A binder for this site on the tail terminator of Appavirus had to satisfy several kinds of chemistry at once. The target presented a β-sheet with both polar and hydrophobic side chains, flanked by a valine-bearing loop and a helix carrying arginines. Any polar group buried there would give up water and need a new partner.

Target sequence: MTTWLRELRYAVADTTAAESAGLITWRRPDGPEPVYLPSEIGIHGVVMPESPDEAIALNLYPVQESPDTIVGAQFRMRAKTDSRLDLIEDALSNCWLDRWGGTLGGIRLVLATWASGASLGQDQNGRLERSANVYLRVERPLAHRTT

Starting binder, a 64-residue miniprotein: MYIIDVNFKGKEFVFYFPDSISKFDDDFQELVEEFLKEQIEDVLDDEDVDDVVEEILDLILENI

Here is the predicted structure of the unmutated complex.
């Protein structure tokens, strides 16, 4: 669990940042949690940081175990304006909408689909939040589960 | 789809779970627990991880 799931989560973050045309930054954790500049939109783990104002928190959750494995990826994004959130959401959809084939950190991706998006309102500092959810249909090496 | 929002020691944990989970049996609960632990252990001390995971699991069970 831990090795493949961490590999998948890191690959999702890395792919998102790499295909964001420079809008989104991800730094692989190596001991301490990474620190992002105020000008960067960083991808964080499951805890949304206090700063900077623009940030993404990424978490994975199980959607379906069989017959195919479907893992949900939630991007919780924060910014001061809807237009900035629109830019972030566009970058996410450009990466994940109707993405098929390839691999994510050594795990074969069958299909990524855009599952949902929602406004999450404002935080206590008036910053806006949205969620975007992507369903990742992946091939997990557990052949004994197919029957 | 629903959102679980948990605050623990000044850290806000937000998880998103599909409302299409039609059955939450022991095997699926174990899988959810593994997903939560892997992600939470990066940001909390080892002694706190199980407490937060259990709180989130309790909230999930309340909503299914």
């Amino acid at each position: 669990m831990t090795t493949w799931l961490r590999e998948l989560r890191y690959a999702v973050a890395d792919t998102t940042a790499a295909e964001s045309a420079g809008l989104i930054t991800w730094r692989r954790p190596d001991g301490p949690e990474p620190v992002y500049l105020p000008s960067e939109i960083g991808i964080h783990g499951v805890v949304m940081p206090e700063s900077p104002d623009e940030a993404i928190a990424l978490n994975l959750y199980p959607v379906q175990e069989s017959p195919d494995t479907i893992v949900g990826a939630q991007f919780r994004m924060r910014a001061k304006t809807d237009s900035r959130l629109d830019l972030i959401e566009d970058a996410l959809s450009n990466c994940w909408l109707d993405r098929w084939g390839g691999t994510l950190g050594g795990i074969r991706l069958v299909l990524a689909t855009w599952a949902s998006g929602a406004s999450l309102g404002q935080d206590q500092n008036g910053r806006l939040e949205r969620s975007a959810n992507v369903y990742l249909r992946v091939e997990r090496p557990l052949a004994h589960r197919t029957t | 789809m629903y959102i679980i929002d948990v605050n623990f020691k000044g850290k806000e944990f937000v998880f998103y779970f599909p409302d299409s989970i039609s059955k939450f049996d022991d095997d699926f609960q174990e899988l959810v627990e593994e997903f939560l632990k892997e992600q939470i252990e990066d940001v909390l001390d080892d002694e706190d991880v199980d407490d937060v995971v259990e709180e989130i699991l309790d909230l999930i069970l309340e909503n299914i």

The binder met this surface mainly with its second strand and second helix, and every mutation below belonged to the binder. All structures and outcomes came from computation, and none was confirmed by experiment.

The first step was Ile3Glu/Phe15Arg/Gln39Leu/Val43Ile. Ile3 had grazed target Leu120, Phe15 had rested on target Val46 and Asn59, and Val43 on target Val47. Gln39 had hydrogen-bonded to the backbone of target Leu60. This combination was predicted to loosen binding, and no reliable pose emerged. Placing a charge beside a valine and removing a hydrogen-bonding amide were both plausible costs.

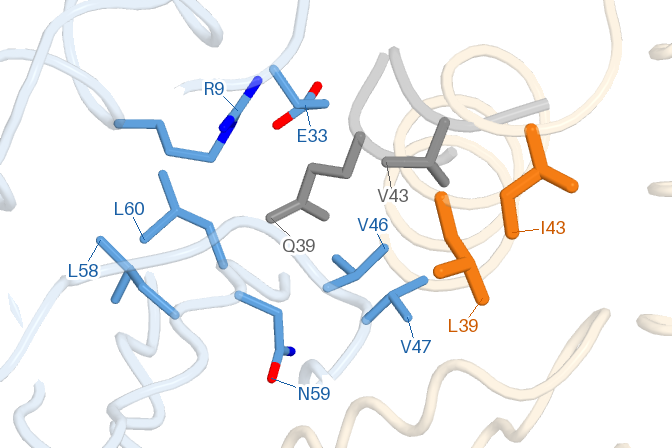
Gln39Leu and Val43Ile laid onto the earlier pose near target Arg9, Val47 and Leu60, with old side chains gray, new ones orange and target residues blue. Each close-up shows one of several predicted models, with close polar atoms joined by dashes; the text counts only contacts that most of the models share.

Phe15Trp/Tyr16Glu/Val32Leu came next, again on the starting design. Phe15 had lain against target Val46 and Asn59, Tyr16 against target Gln74, and Val32 against target Pro62. Carrying these mutations, the binder was predicted to bind far better, and it became the best design so far. Trp15 extended its packing to target Tyr61 and made hydrogen bonds with target Asn59 and the Leu60 backbone. Glu16 hydrogen-bonded to target Gln74, Ser131 and Asn133, while Leu32 stayed on target Pro62. An indole offers a broad face and an NH donor, and a carboxylate suits amide and hydroxyl donors, so both probably helped, though neither was tested alone.

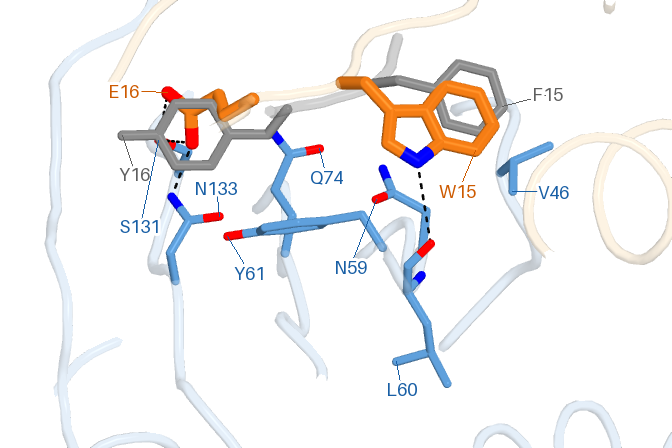
Tyr16Glu and Phe15Trp with target Asn59, Leu60, Tyr61, Gln74, Ser131 and Asn133.

Phe35Tyr added a hydroxyl to a helix residue nestled among target Trp4, Leu5, Leu60, Tyr61, Pro62 and Val71. The variant was expected to bind worse than the best design so far. Tyr35 kept most of these neighbours but lost target Trp4, and the binder's Pro18 and Phe28 left target Val63. The hydroxyl may have been awkward to accommodate in this hydrophobic patch.

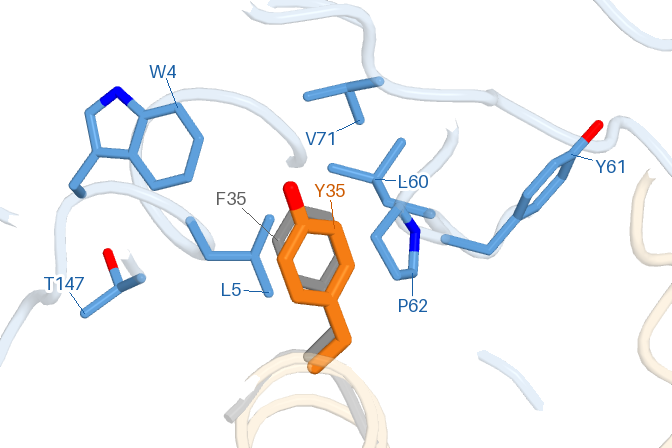
Phe35Tyr among target Trp4, Leu5, Leu60, Tyr61, Pro62 and Val71.

Val49Ala altered a residue of the third helix that had no stable contact with the target. Modelled binding tightened, and the mutation was carried forward. Ala49 made no lasting contact either, so the interface did not explain the gain. Alanine favors helices more than valine does, which may have helped the fold.

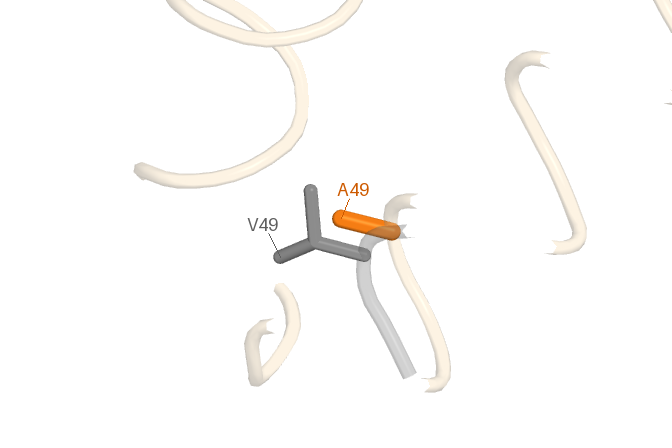
Val49Ala, with no target residue near enough to be drawn.

In Val14Ala/Glu34Asp/Glu38Ala, Val14 had packed against target Arg76, Glu34 had brushed target Leu5, and Glu38 had touched Leu5 and formed a salt bridge with target Arg6. With these changes the binder was predicted to bind much worse. Ala14 and Asp34 kept their predecessors' contacts, but Ala38 touched only target Thr2. The lost salt bridge may have contributed.

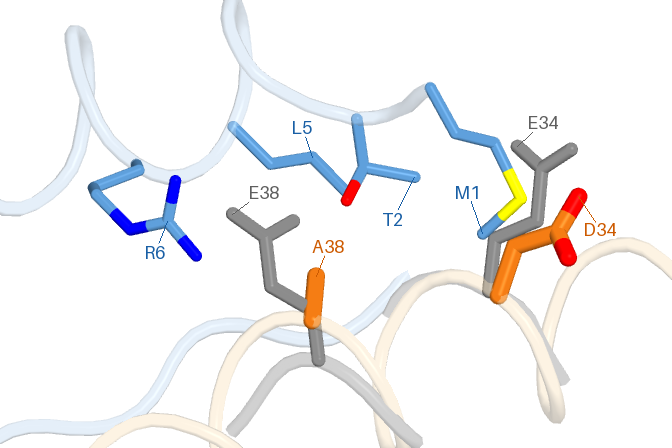
Glu38Ala and Glu34Asp beside target Thr2, Leu5 and Arg6.

The next step was Met1His/Glu12His/Asp27Asn/Gln39Met. The binder's Met1 had lain on target Tyr61 and Asn133, Glu12 had paired with target Arg76, and Gln39 had bonded to the target's Leu60 backbone. Asp27 had no regular partner. The variant's computed binding was far weaker. His1 lost contact, His12 made no salt bridge, and Met39 packed without hydrogen bonding. Trp15 also lost its hydrogen bonds, which suggested that it and Gln39 supported one another.

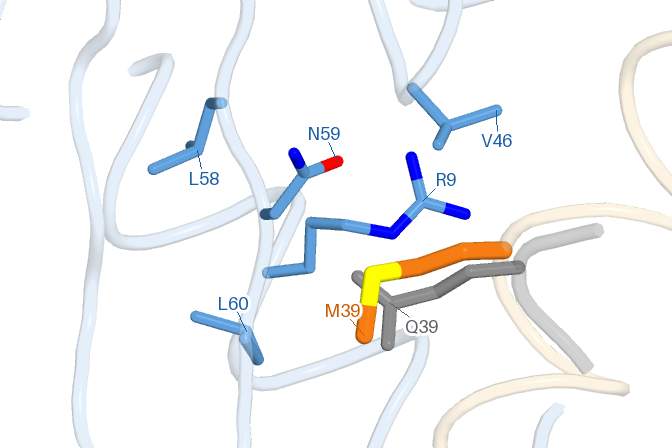
Gln39Met near target Arg9, Val46, Asn59 and Leu60.

Met1Ala/Glu16Ala/Asp25Glu/Glu34Arg changed the methionine on target Tyr61 and Asn133, the glutamate bonded to target Gln74, Ser131 and Asn133, and two acids with little or no contact. It was predicted to loosen binding greatly. Ala1 merely skimmed target Ser116, and Ala16 made only backbone hydrogen bonds, to target Tyr61 and Gln74. These apparently did not replace the carboxylate's network, although the other mutations could have shared the blame.

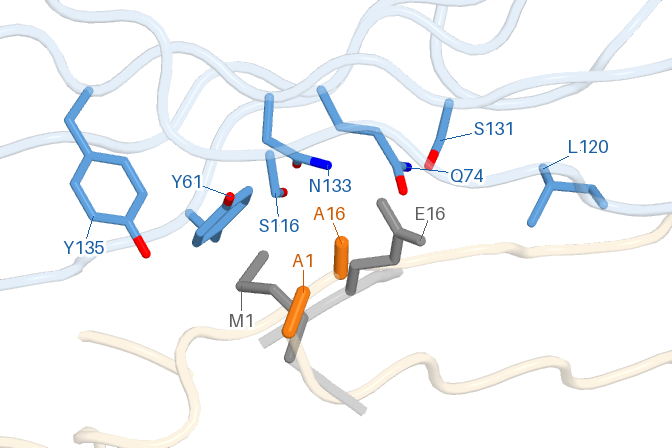
Glu16Ala and Met1Ala with target Tyr61, Gln74, Ser116, Ser131 and Asn133.

Lys11Tyr/Phe13Leu/Ile21Val followed. Lys11 had just reached target Val47, Phe13 had covered target Val46 and Val47, and Ile21 had rested on target Val63. So altered, the binder was expected to bind far worse. Tyr11 and Leu13 both packed against the valine loop, but Val21 hardly reached target Val63, and the binder's Val14 lost its backbone bond to target Asn59. Smaller side chains may have left the strand less firmly seated.

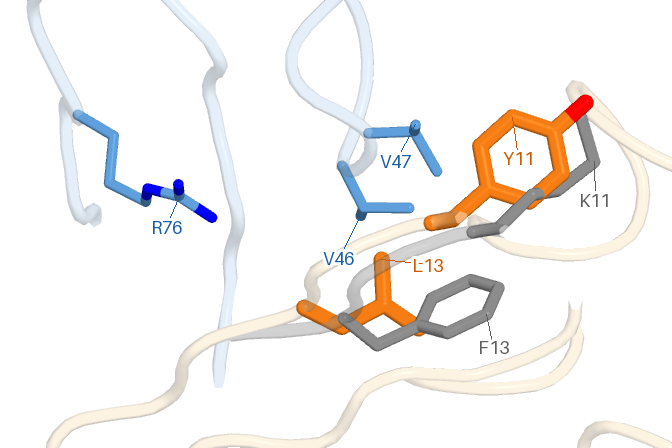
Phe13Leu and Lys11Tyr near target Val46, Val47 and Arg76.

In Asp25Tyr/Glu38Trp/Asp42Glu, Asp25 had been free of the target, Glu38 had paired with target Arg6, and Asp42 with target Arg6 and Arg9. Predicted affinity fell sharply. The binder shifted, with Trp38 on the patch around target Leu60 and Pro62 where Phe35 had sat, and Tyr25 bonded to that proline's backbone. Glu42 retained only target Arg9. The indole may have drawn the helix out of register at the expense of its ion pairs.

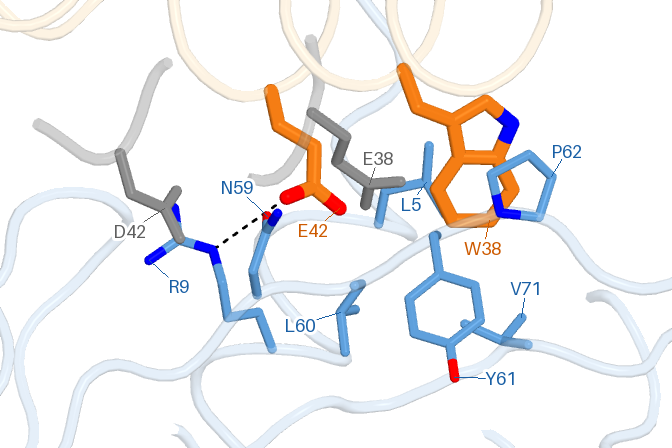
Glu38Trp and Asp42Glu near target Leu5, Arg9, Leu60 and Pro62, with the old binder laid onto the new pose.

Phe35Tyr was then tried in the design containing Ala49, where Phe35 still filled the patch from target Trp4 to Val71. It was modelled to weaken binding greatly. Tyr35 again lost target Trp4, while the binder's Met1 left target Tyr61 and Asn133 and its Trp15 lost the bond to target Leu60. In this background the hydroxyl seemed to disturb contacts well beyond its own.

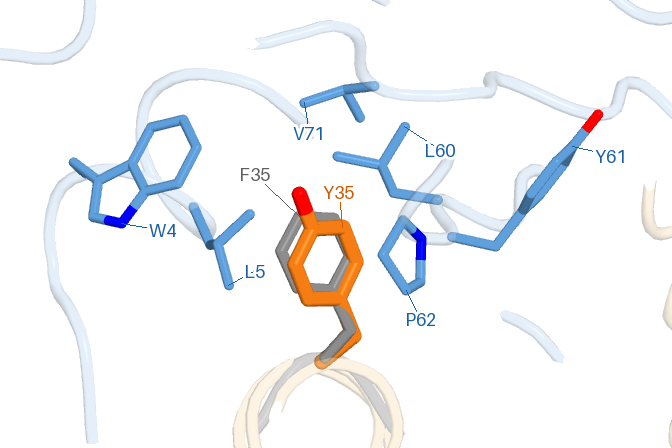
Phe35Tyr with target Trp4, Leu5, Leu60, Tyr61, Pro62 and Val71.

Trp15Phe/Ile21Thr/Glu38Asp/Asn63Gln replaced the indole bonded to target Asn59 and Leu60, the isoleucine on target Val63, the glutamate paired with target Arg6, and an asparagine away from the interface. Carrying this set, the binder was predicted to bind much worse. Phe15 only grazed the sheet and Thr21 lost contact, although Asp38 paired with target Arg6 and Arg9. Those salt bridges apparently could not offset the losses on the sheet.

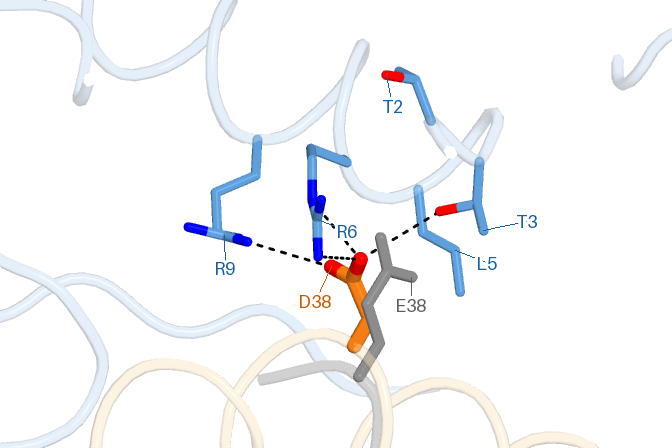
Glu38Asp beside target Thr3, Arg6 and Arg9.

Trp15Leu/Phe35Met/Glu38His exchanged the aromatic residues lying on either side of target Leu60 and Tyr61, along with the acid facing target Arg6. The variant was expected to bind far worse, and its position on the target was uncertain. Leucine and methionine remained hydrophobic, but probably lacked the rings' shape, and leucine could not donate the indole's hydrogen bond.

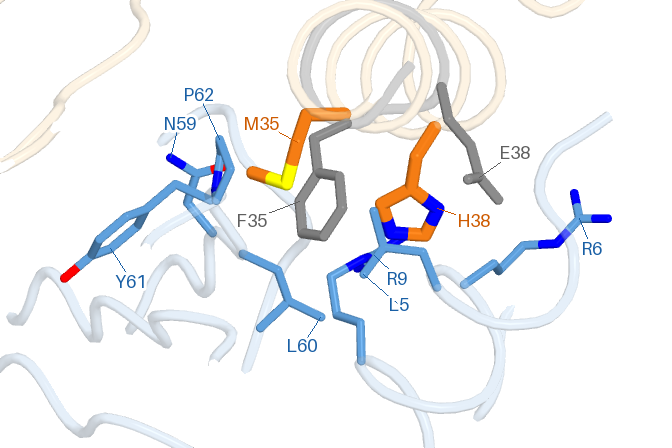
Phe35Met and Glu38His near target Leu5, Arg6, Leu60 and Pro62.

Leu32Tyr/Glu34Asp/Glu38Asp stayed within the second helix, where Leu32 had touched target Pro62, Glu34 had skimmed target Leu5, and Glu38 had paired with target Arg6. Computed binding became much looser. Tyr32 reached target Tyr61, while the binder's Met1 and Phe17 lost that residue, perhaps through crowding. Asp38 bonded to the backbone of target Thr2 and this time made no salt bridge.

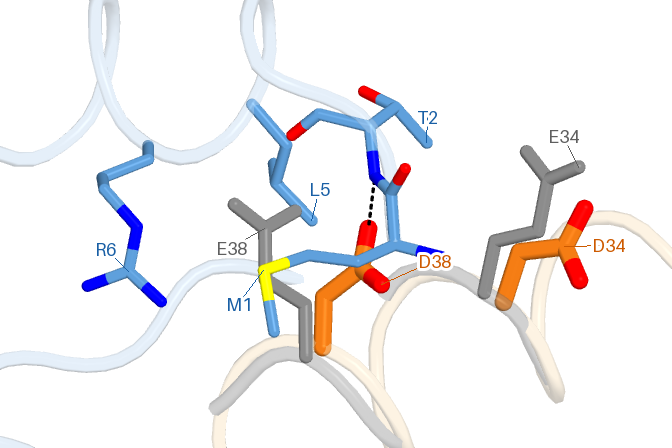
Glu38Asp and Glu34Asp beside target Met1, Thr2, Leu5 and Arg6.

The following step was Trp15Tyr/Glu16Pro/Glu34Lys/Glu38Phe. Trp15 and Glu16 had hydrogen-bonded across the target's sheet, and Glu34 and Glu38 had faced its Leu5 and Arg6. With these substitutions the binder was predicted to bind far worse, and it could not be placed with confidence. Proline has no backbone NH and fits strands poorly, making it one likely culprit.

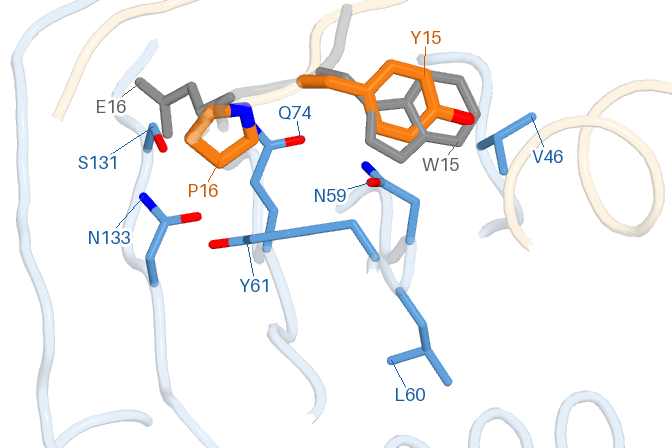
Glu16Pro and Trp15Tyr with target Asn59, Leu60, Gln74, Ser131 and Asn133.

In Met1Gly/Val14Leu/Phe35Tyr/Glu38Ile, the old residues had touched target Tyr61 and Asn133, Asn59 and Arg76, the hydrophobic patch, and Leu5 and Arg6, respectively. The variant's modelled binding was weaker. Leu14 preserved the valine's contacts and Tyr35 kept the whole patch, including target Trp4, so tyrosine did not always give up that contact. Gly1 touched nothing consistently and Ile38 reached only target Leu5, losses that might have accounted for the decline.

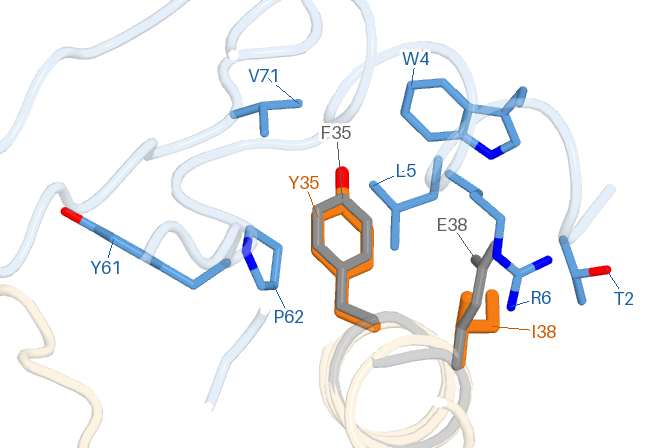
Phe35Tyr and Glu38Ile near target Trp4, Leu5, Arg6, Tyr61 and Pro62.

Trp15Glu/Glu16Leu/Lys23Leu/Glu38Trp changed the strand pair bonded to target Asn59, Leu60, Gln74, Ser131 and Asn133, a lysine brushing target Ser66, and the partner of target Arg6. Binding was predicted to loosen greatly, with no dependable pose. The strand's pattern had been reversed, putting charge where a ring had packed and hydrocarbon among polar groups, which probably suited neither spot.

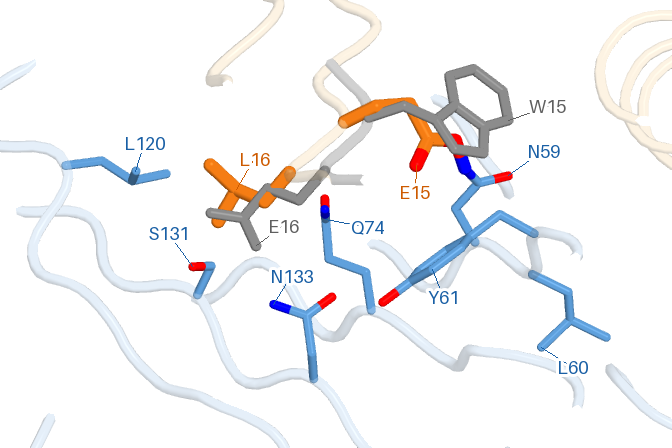
Glu16Leu and Trp15Glu with target Asn59, Tyr61, Gln74, Ser131 and Asn133.

Met1Asn/Val14Leu/Phe28Met/Phe35Tyr came next. The binder's Met1 had lain on target Tyr61 and Asn133, Val14 against target Asn59 and Arg76, Phe28 along target Pro62, Val63 and Gln64, and Phe35 in the hydrophobic patch. Carrying these mutations, the binder was predicted to bind better, and it became the best design so far. Asn1 hydrogen-bonded to target Ser116, Leu14 and Glu16 gained backbone bonds to target Gln74, and Met28 lay along target Pro62, Gln64 and Glu65. Tyr35 again lacked target Trp4. Since tyrosine alone had twice been unfavorable, the accompanying mutations probably outweighed or accommodated it.

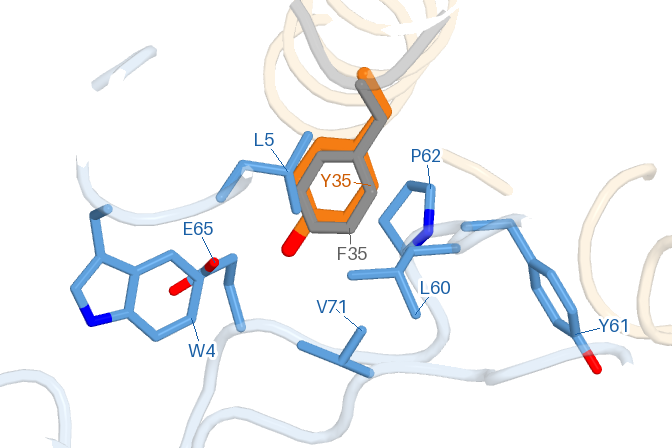
Phe35Tyr among target Trp4, Leu5, Leu60, Tyr61, Pro62, Glu65 and Val71.

Glu16Tyr/Tyr35Arg/Gln39Lys was made on this new design. Glu16 had bonded to target Gln74, Ser131 and Asn133, Tyr35 had filled the hydrophobic patch, and Gln39 had bonded to the target's Leu60 backbone. The variant was expected to bind much worse and yielded no trustworthy pose. Burying positive charges near target Arg6 and Arg9, while removing the strand's carboxylate, was a plausible cause.

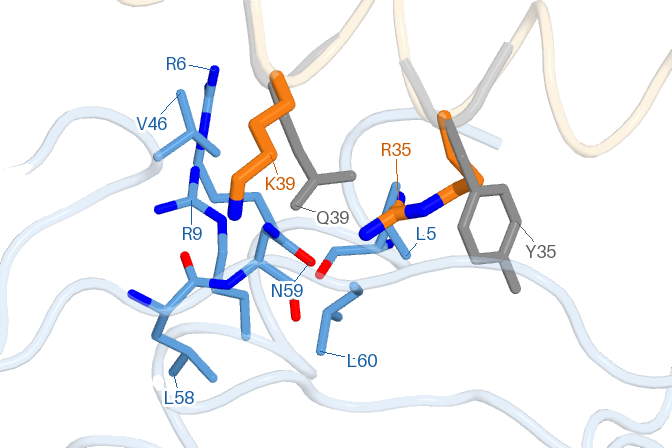
Tyr35Arg and Gln39Lys laid onto the earlier pose near target Leu5, Arg6, Arg9 and Leu60.

The best design overall combined Met1Asn/Val14Leu/Phe15Trp/Tyr16Glu/Phe28Met/Val32Leu/Phe35Tyr/Val49Ala. It was predicted to bind far better than the starting design, with a confidently modelled interface.

Final sequence: NYIIDVNFKGKEFLWEFPDSISKFDDDMQELLEEYLKEQIEDVLDDEDADDVVEEILDLILENI

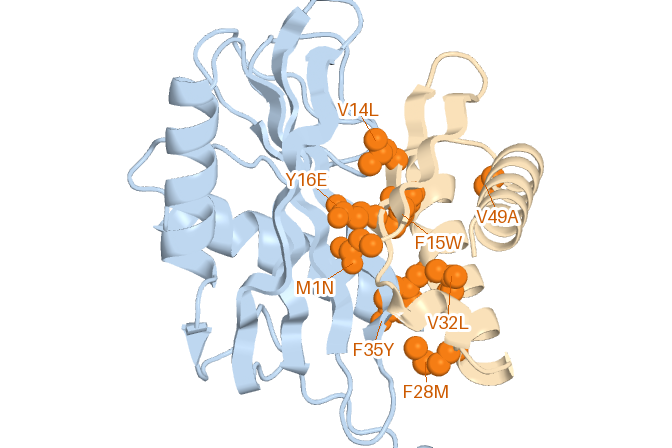
The whole final complex, with the target pale blue, the binder pale orange and side chains that differed from the start as orange spheres.

The predictions favored a binder strand that made backbone hydrogen bonds to target Asn59 and Gln74 and matched its side chains to the local chemistry. That meant Glu12 opposite target Arg76, Phe13 over target Val46 and Val47, Trp15 both packing and hydrogen bonding around target Asn59, Leu60 and Tyr61, and Glu16 among target Gln74, Ser131 and Asn133. Because most mutations came in groups, these individual preferences remained inferences.

On the binder's helix, the predictions favored hydrophobic residues at 28, 31 and 32 around target Pro62, an aromatic ring at 35, the amide of Gln39 at the target's Leu60 backbone, and Asp42 facing target Arg6 and Arg9. Tyrosine at 35 appeared in an improved design only alongside other changes. Every variant that replaced Glu38 fared worse, although its salt bridge was not a steady feature of the final model. The predictions argued against giving up Trp15 or Glu16, removing the amide at 39, placing bulky rings at 38, and putting positive charge at 15, 35 or 39.